The binder covers a stretch of β-strands and adjoining loops on a cohesin domain-containing protein from Mycosphaerellales, a surface that mixes aromatic and aliphatic side chains with polar groups. It is a helical minibinder of 75 residues and meets the target mainly through its first and third helices.

Target sequence: MRNAAVITSALSLLAASASARIIAIAAPRTVAAGSTVVLQIIAEDDIQANQDVAISFGLESGKAIPNSLGQLLTSKFLGPDMSNIADNFTAHVEIPASMPKGKAALTAFLFSLDGAAYEPNTETFELITTVGKFTSSEYVRSG

Starting binder: SSLSPSDRRRMKRRLRKGRRVLQRRFAKLESEAAEESAESSDASELSQMSSLLEAMRETIHALEEMLEQLDEEEQ

A model of the two together, with the target as the first chain:
């Protein structure tokens, strides 16, 4: 049973430890065209304030294209509920059936309010996957 | 655990700033795409820029939804 002083200190500590930010994405090493796959959104504890707002995913055959997501797959609203989560979480995306087989760049676009000043910020995360016959159990990570 | 009234007001201010900044970036990129369409008509390049514009539009929508949620919590 915590007293009022301990509760106040614990709440301050919990608020500080609840800060987290998205640092990477991960996807299966191979993905099947026309399938729904699970992406990992990787978050890490951060001592600085942060509010993630939304993350969007796109897929482009071959290499990533500057200032583009290729074909937009989905967007995930992070809202107050999904920001500052220290655990990894997921997004489900459908791989277009028309996607050519071979290497493809998966790009994420993240908008957040970053740091103690909550400055508007955009980030991209990129990884290379392979479009093939089936979705692998192995994952590859951005960065 | 809801925000205090002052924290809620601060968060709304931050979200409005974020929306304003992203709306400006959206308008700039949209204008650049329109100029490029008038000059080069590379449909593939314009289509690729449109996916980023679409992502920005959806993000602006997310910001608006978050602001609506904070307004509802004040009721």
């Amino acid at each position: 049973m915590r007293n009022a002083a301990v509760i106040t200190s614990a709440l301050s500590l919990l608020a500080a430890s609840a800060s987290a930010r998205i640092i990477a994405i991960a996807a299966p090493r191979t993905v099947a065209a026309g399938s729904t796959v699970v992406l990992q959104i990787i978050a890490e504890d951060d001592i600085q304030a942060n509010q993630d707002v939304a993350i969007s995913f796109g897929l482009e055959s071959g290499k990533a294209i500057p200032n583009s997501l290729g074909q937009l797959l989905t967007s995930k609203f992070l809202g107050p509920d999904m920001s500052n989560i220290a655990d990894n979480f997921t997004a489900h995306v459908e791989i277009p059936a028309s996607m050519p087989k071979g290497k493809a760049a998966l790009t994420a676009f993240l908008f957040s309010l970053d740091g103690a000043a909550y400055e508007p910020n955009t980030e991209t995360f990129e990884l290379i996957t392979t479009v093939g016959k089936f979705t692998s159990s192995e994952y590859v990570r951005s960065g | 655990s809801s925000l205090s009234p002052s924290d809620r007001r601060r968060m709304k201010r931050r979200l409005r700033k974020g929306r304003r900044v992203l709306q400006r970036r959206f308008a700039k990129l949209e204008s650049e795409a329109a100029e490029e369409s008038a000059e080069s008509s590379d449909a593939s390049e314009l289509s690729q820029m449109s996916s980023l514009l679409e992502a920005m539009r959806e993000t602006i929508h997310a910001l608006e939804e978050m602001l609506e949620q904070l307004d509802e919590e004040e009721q």

All structures and outcomes described here are model predictions, not experimental results. Each variant is built from the current lead, initially the starting binder, and compared with it.

## Variant 1: M66F

Consider M66F, in the binder's third helix, where methionine only grazes target Q51, V53 and G79. Predicted affinity is raised, and this variant becomes the current lead.

The phenylalanine lies against target F77 and P80. The binder also resettles, bringing its M11 to target P80 and its L63 to target F77. A flat, rigid ring probably covers this aromatic and proline surface better than a flexible chain does.

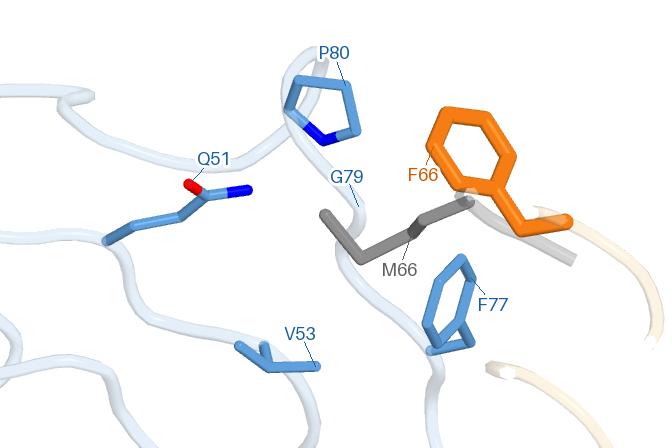
M66F beside target Q51, V53, F77, G79 and P80, with the old side chain gray, the new one orange and target residues blue. The close-ups each come from a single predicted structure, whose polar contacts are dashed; the text counts only contacts that most of the models share.

## Variant 2: Q48R/A55V

Binder Q48, in a loop, hydrogen-bonds through its backbone to target S68, while A55 of the third helix lightly brushes target S56, L69, L72 and S75. When Q48R/A55V is modelled, the complex is greatly destabilized.

No reliable binding arrangement emerges, so there are no new contacts to explain the loss or assign it to either edit.

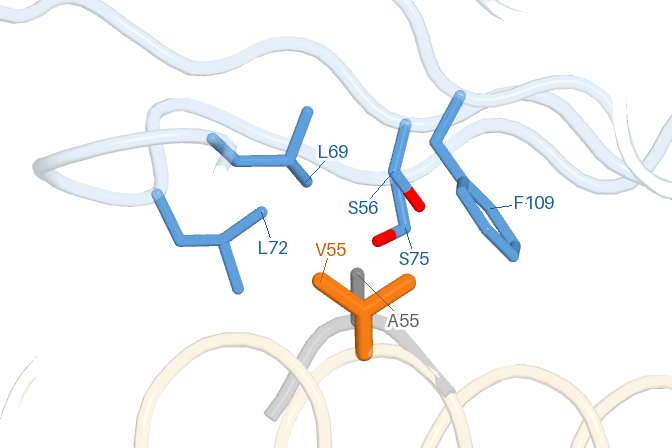
A55V with target S56, L69, L72, S75 and F109.

## Variant 3: K17E

In the binder's first helix, K17 forms a salt bridge with target E119 and rests on target P120. K17E renders the binder far less potent in predicted binding.

The glutamate loses the bridge and hardly reaches P120. New contacts from binder R14 and L15, to target A117 and L113 respectively, do not compensate. The likely cause is charge reversal, which replaces an attraction with two neighbouring carboxylates.

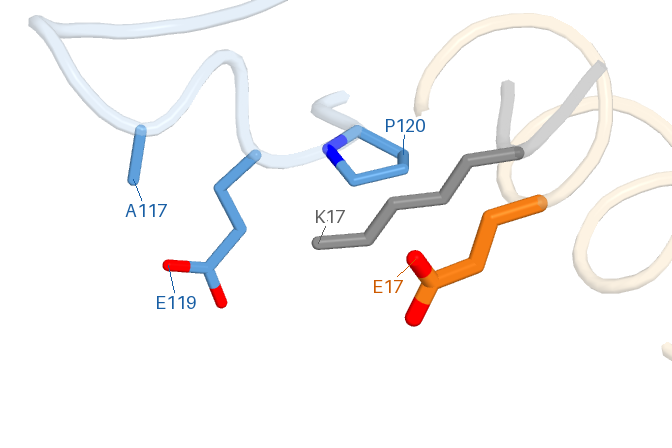
K17E with target A117, E119 and P120.

## Variant 4: A55V/E65R

This variant pairs A55V, at the alanine that skims target S56, L69, L72 and S75, with E65R, at a third-helix position lacking any persistent target contact. It is predicted to be much the weaker binder.

Again the complex cannot be placed with confidence. Suspicion falls on the valine, shared with variant 2, but neither variant tests it alone.

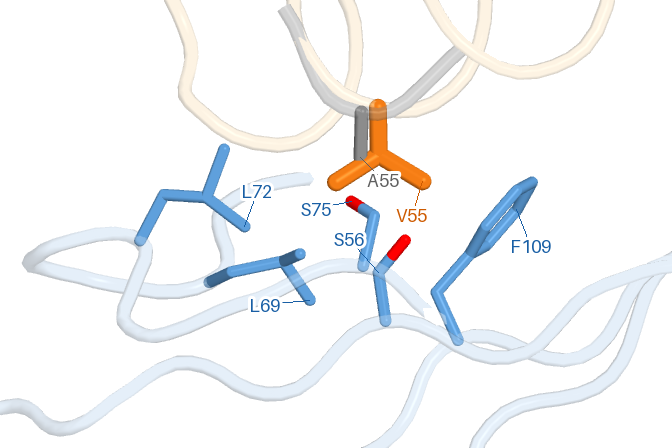
A55V laid onto the earlier design's pose, with target S56, L69, L72, S75 and F109.

## Variant 5: M11F/R14W

Consider M11F/R14W, in the first helix, where binder M11 touches target P80 and R14 lies along target Y118. Predicted affinity is sharply lowered.

The model finds no dependable docking. Two bulky rings a helical turn apart may fit poorly where flexible chains could adapt, though their separate effects are unknown.

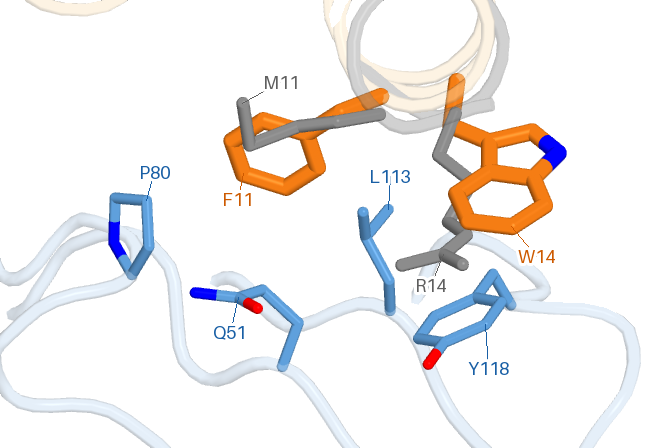
M11F/R14W with target Q51, P80, L113 and Y118.

## Variant 6: G18L

Binder G18, in the first helix, makes only glancing contact with target F111, L113 and P120. When G18L is modelled, the complex is strongly destabilized.

The leucine reaches target V53, L113 and P120, but other contacts give way: binder R25 loses its packing against target T122, and binder M56 moves from target F109 to F111. Glycine probably lets this helix lie close to the target, so that a large side chain acts as a wedge.

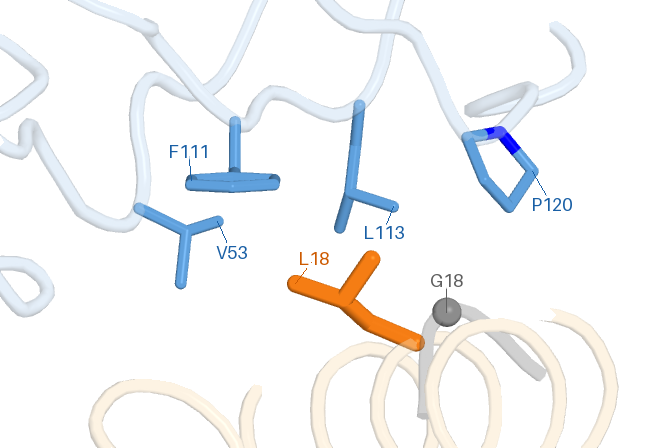
G18L with target V53, F111, L113 and P120.

## Variant 7: S51G/L63A

Binder S51 hydrogen-bonds to target S68 and the backbone of L69 and G70, and touches L69 and L72. Binder L63, further along the third helix, rests on target V53 and F77. S51G/L63A renders the binder more potent in predicted binding, and the variant becomes the current lead.

G51 makes a backbone-to-backbone hydrogen bond with target G70, while A63 only skims target V53 and F111. The binder repositions, its R10 and M11 gaining target Y118 as its V21 leaves target P120. Smaller residues may allow a closer seating, although this comparison cannot divide the credit.

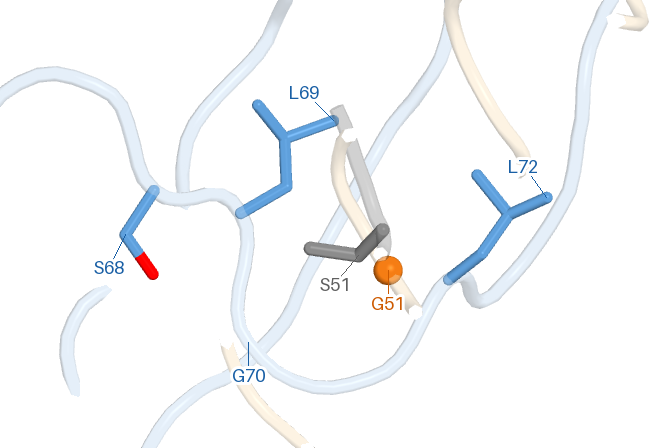
S51G with target S68, L69, G70 and L72.

## Variant 8: A55L/E58Y

The A55L/E58Y variant alters the binder alanine that brushes target S56, L69 and L72, and the glutamate that lies against target S75. It is predicted to be neither stronger nor weaker, so the current lead stands.

L55 meets target L69 and F109, and Y58 keeps S75 while hydrogen-bonding to the backbone of target F77. However, binder K17 loses its salt bridge and G51 its backbone bond. The gains and losses plausibly cancel.

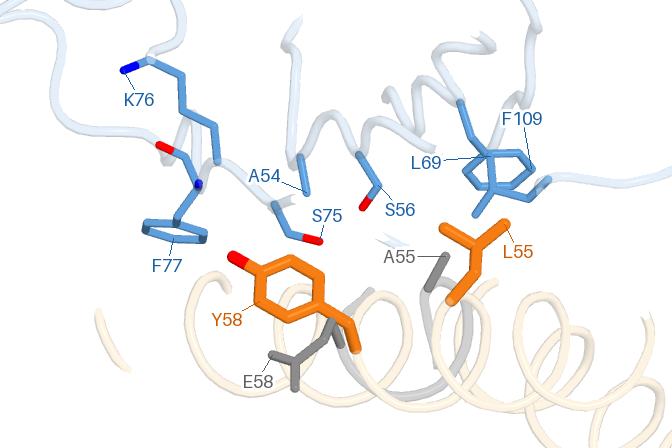
A55L/E58Y with target A54, S56, L69, S75, K76, F77 and F109.

## Variant 9: G51S

Consider G51S, which restores serine where the binder's glycine bonds backbone to backbone with target G70. Predicted affinity is greatly lowered.

The serine hydrogen-bonds to the backbone of target L69 and G70, but the direct link between main chains is gone. This single edit shows that glycine matters in the current lead, probably because even a small side chain holds the helix away from the target loop.

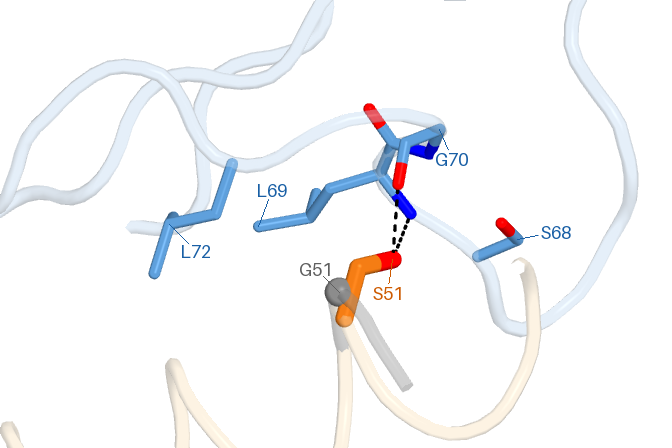
G51S with target S68, L69, G70 and L72.

## Variant 10: S47T

Binder S47, in the second helix, is at the fringe of contact with target G70. When S47T is modelled, the stability of the complex is essentially unaffected, and the edit is not kept.

Threonine is just as distant, so its extra methyl group apparently finds nothing to cover.

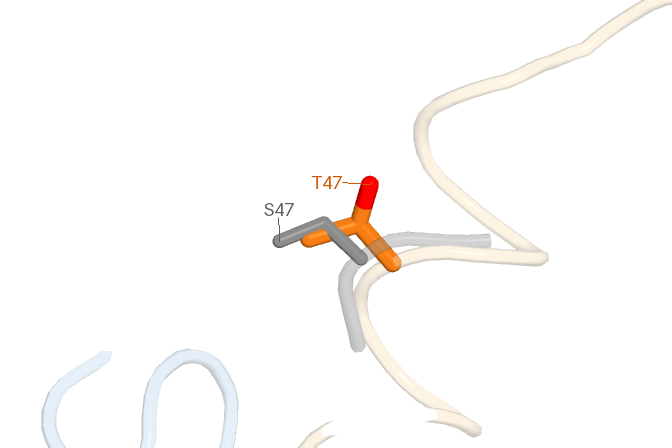
S47T, with no target residue close enough to be drawn.

## Variant 11: L52Y

Binder L52, in the third helix, leans on target N67. L52Y renders the binder neither more nor less potent in predicted binding, and leucine stays.

The tyrosine spreads across target N67, S68, L69 and F109, while binder K17 slips off target P120. There seems to be room for a ring here, but the broader contact brings no net benefit.

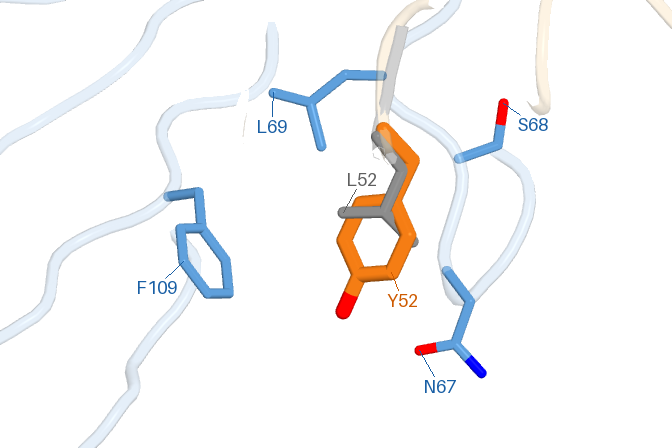
L52Y with target N67, S68, L69 and F109.

## Variant 12: R19K/E54D

The R19K/E54D variant changes a first-helix arginine that scarcely reaches target F111 and a third-helix glutamate that touches target L72. It is predicted to bind about as well as the current lead and is set aside.

Both replacements keep the charge and the contacts of their predecessors, which probably explains the tolerance.

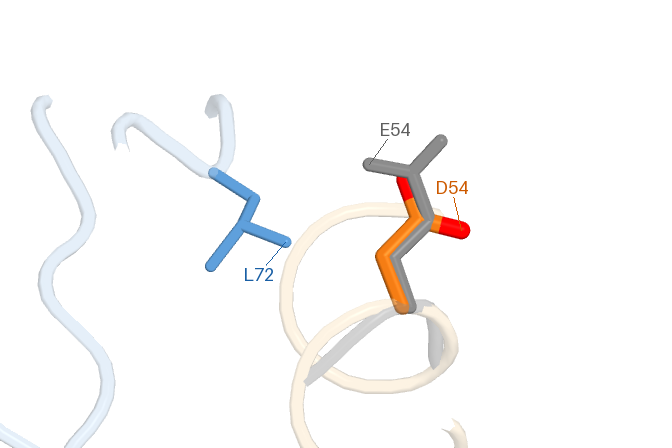
E54D with target L72.

## Variant 13: E65R/Q69I

Consider E65R/Q69I, late in the third helix, where binder E65 and Q69 both now touch target F77. Predicted affinity is raised, and this variant becomes the current lead.

R65 stays on F77, and I69 covers both F77 and target P80. Elsewhere, binder L52 gains target L69. Isoleucine plausibly suits this nonpolar patch better than an amide, and arginine can lie favorably against an aromatic ring, but neither edit is tested alone.

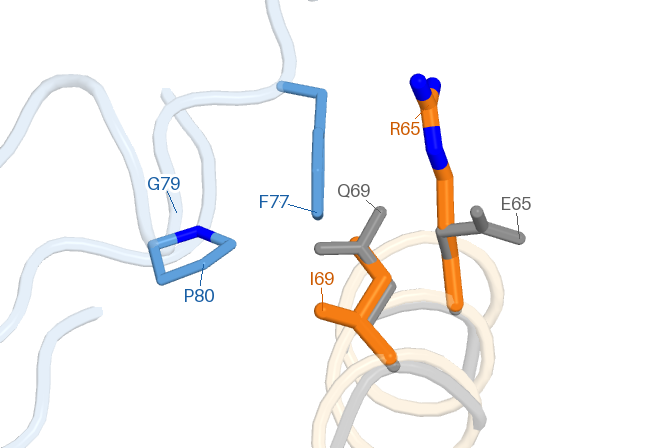
E65R/Q69I with target F77, G79 and P80.

## Variant 14: Q48R

In the current lead, binder Q48 has no lasting contact with the target. When Q48R is modelled by itself, the complex is about as stable as before, and the edit is dropped.

The arginine forms a salt bridge with target E60 and touches target I65 and S68. A bridge from a loop may gain little once lost mobility and hydration are paid for. The collapse seen in variant 2 does not recur in this background.

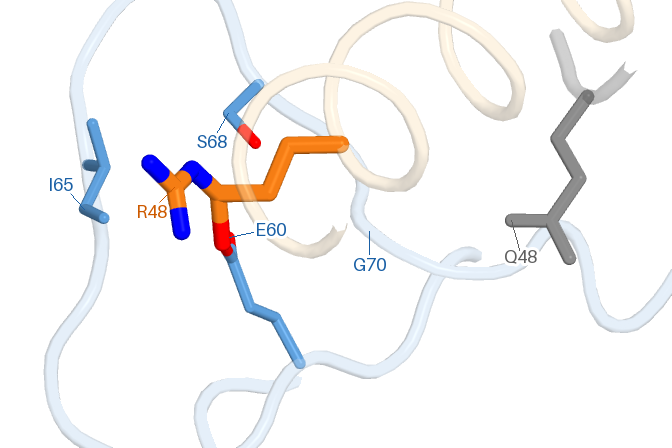
Q48R with target E60, I65, S68 and G70, the old binder laid onto the new pose.

## Variant 15: G18W/G51F

Binder G18 sits in faint contact with target F111 and P120, and G51 holds the backbone bond to target G70. G18W/G51F renders the binder much less potent in predicted binding.

W18 presses on F111 and P120, and F51 lies against G70 without the hydrogen bond. The binder is displaced, losing its K17 salt bridge and the contact between its L22 and target F111. Either ring could be responsible, since variants 6 and 9 suggest that both sites are short of space.

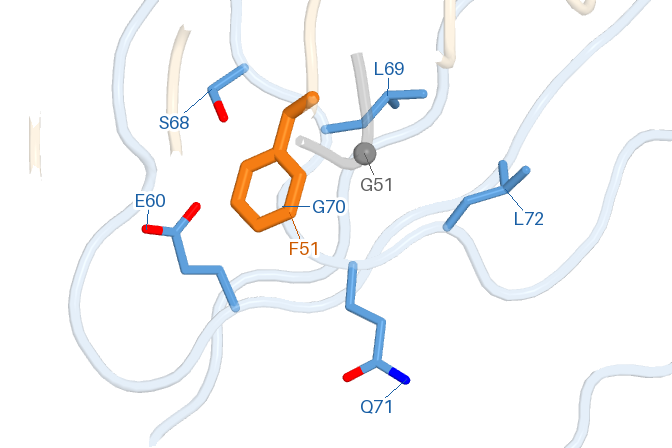
G51F with target E60, S68, L69, G70, Q71 and L72.

## Variant 16: R10L/A55V

The R10L/A55V variant replaces a first-helix arginine resting on target Y118 and the alanine that grazes target S56, L69, L72 and F109. It is predicted to be neither the stronger nor the weaker binder, and the current lead remains.

L10 touches target A117 and Y118. V55 fits against target S56, L69 and F109, while binder L52 loses F109. Valine is thus accommodated here, so the losses in variants 2 and 4 probably depend on the earlier lead or the accompanying edits.

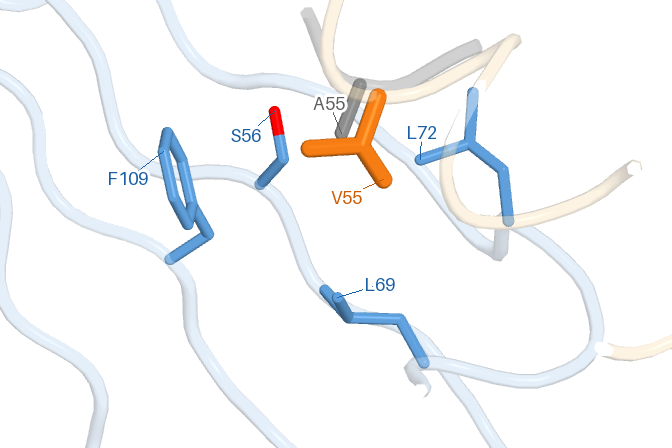
A55V with target S56, L69, L72 and F109.

## What the target wants

The best design overall is variant 13, carrying S51G/L63A/E65R/M66F/Q69I. It is predicted to bind far better than the starting binder, with a confidently modelled interface.

Final binder: SSLSPSDRRRMKRRLRKGRRVLQRRFAKLESEAAEESAESSDASELSQMSGLLEAMRETIHAAERFLEILDEEEQ

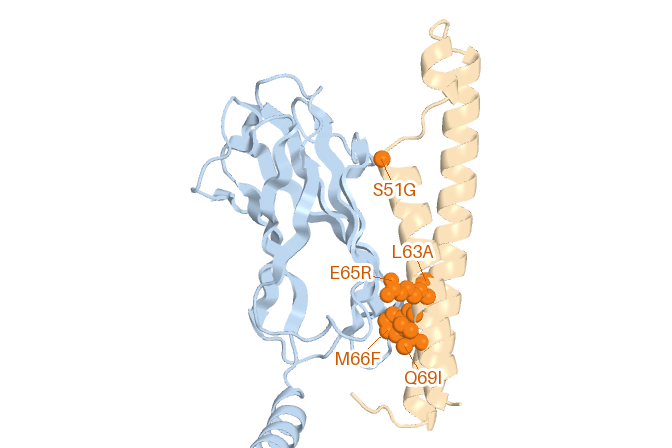
The whole final complex, with the target pale blue, the binder pale orange and side chains that differ from the start as orange spheres.

The predictions favor covering target F77 and P80 with the end of the binder's third helix. An aromatic ring at binder position 66 has the clearest support, with R65 and a nonpolar I69 helpful as a pair. Binder L15, L22, L52, M56 and T59 cover the hydrophobic surface around target F109, F111 and L113. In the first helix, R10, M11 and R14 lie against target Y118, R25 hydrogen-bonds to target T122, and a positive residue at 17 complements target E119.

The predictions also favor leaving close approaches uncrowded, with glycine at binder positions 18 and 51. Alanine at 63 accompanies a gain but has no independent support. The changes to avoid are added side chains at those glycines, a negative charge at 17, and large rings at 11 and 14 together. Variants that add contacts at binder positions 10, 48, 52, 55 and 58 bring no predicted advantage, so a new contact is best judged together with whatever it displaces.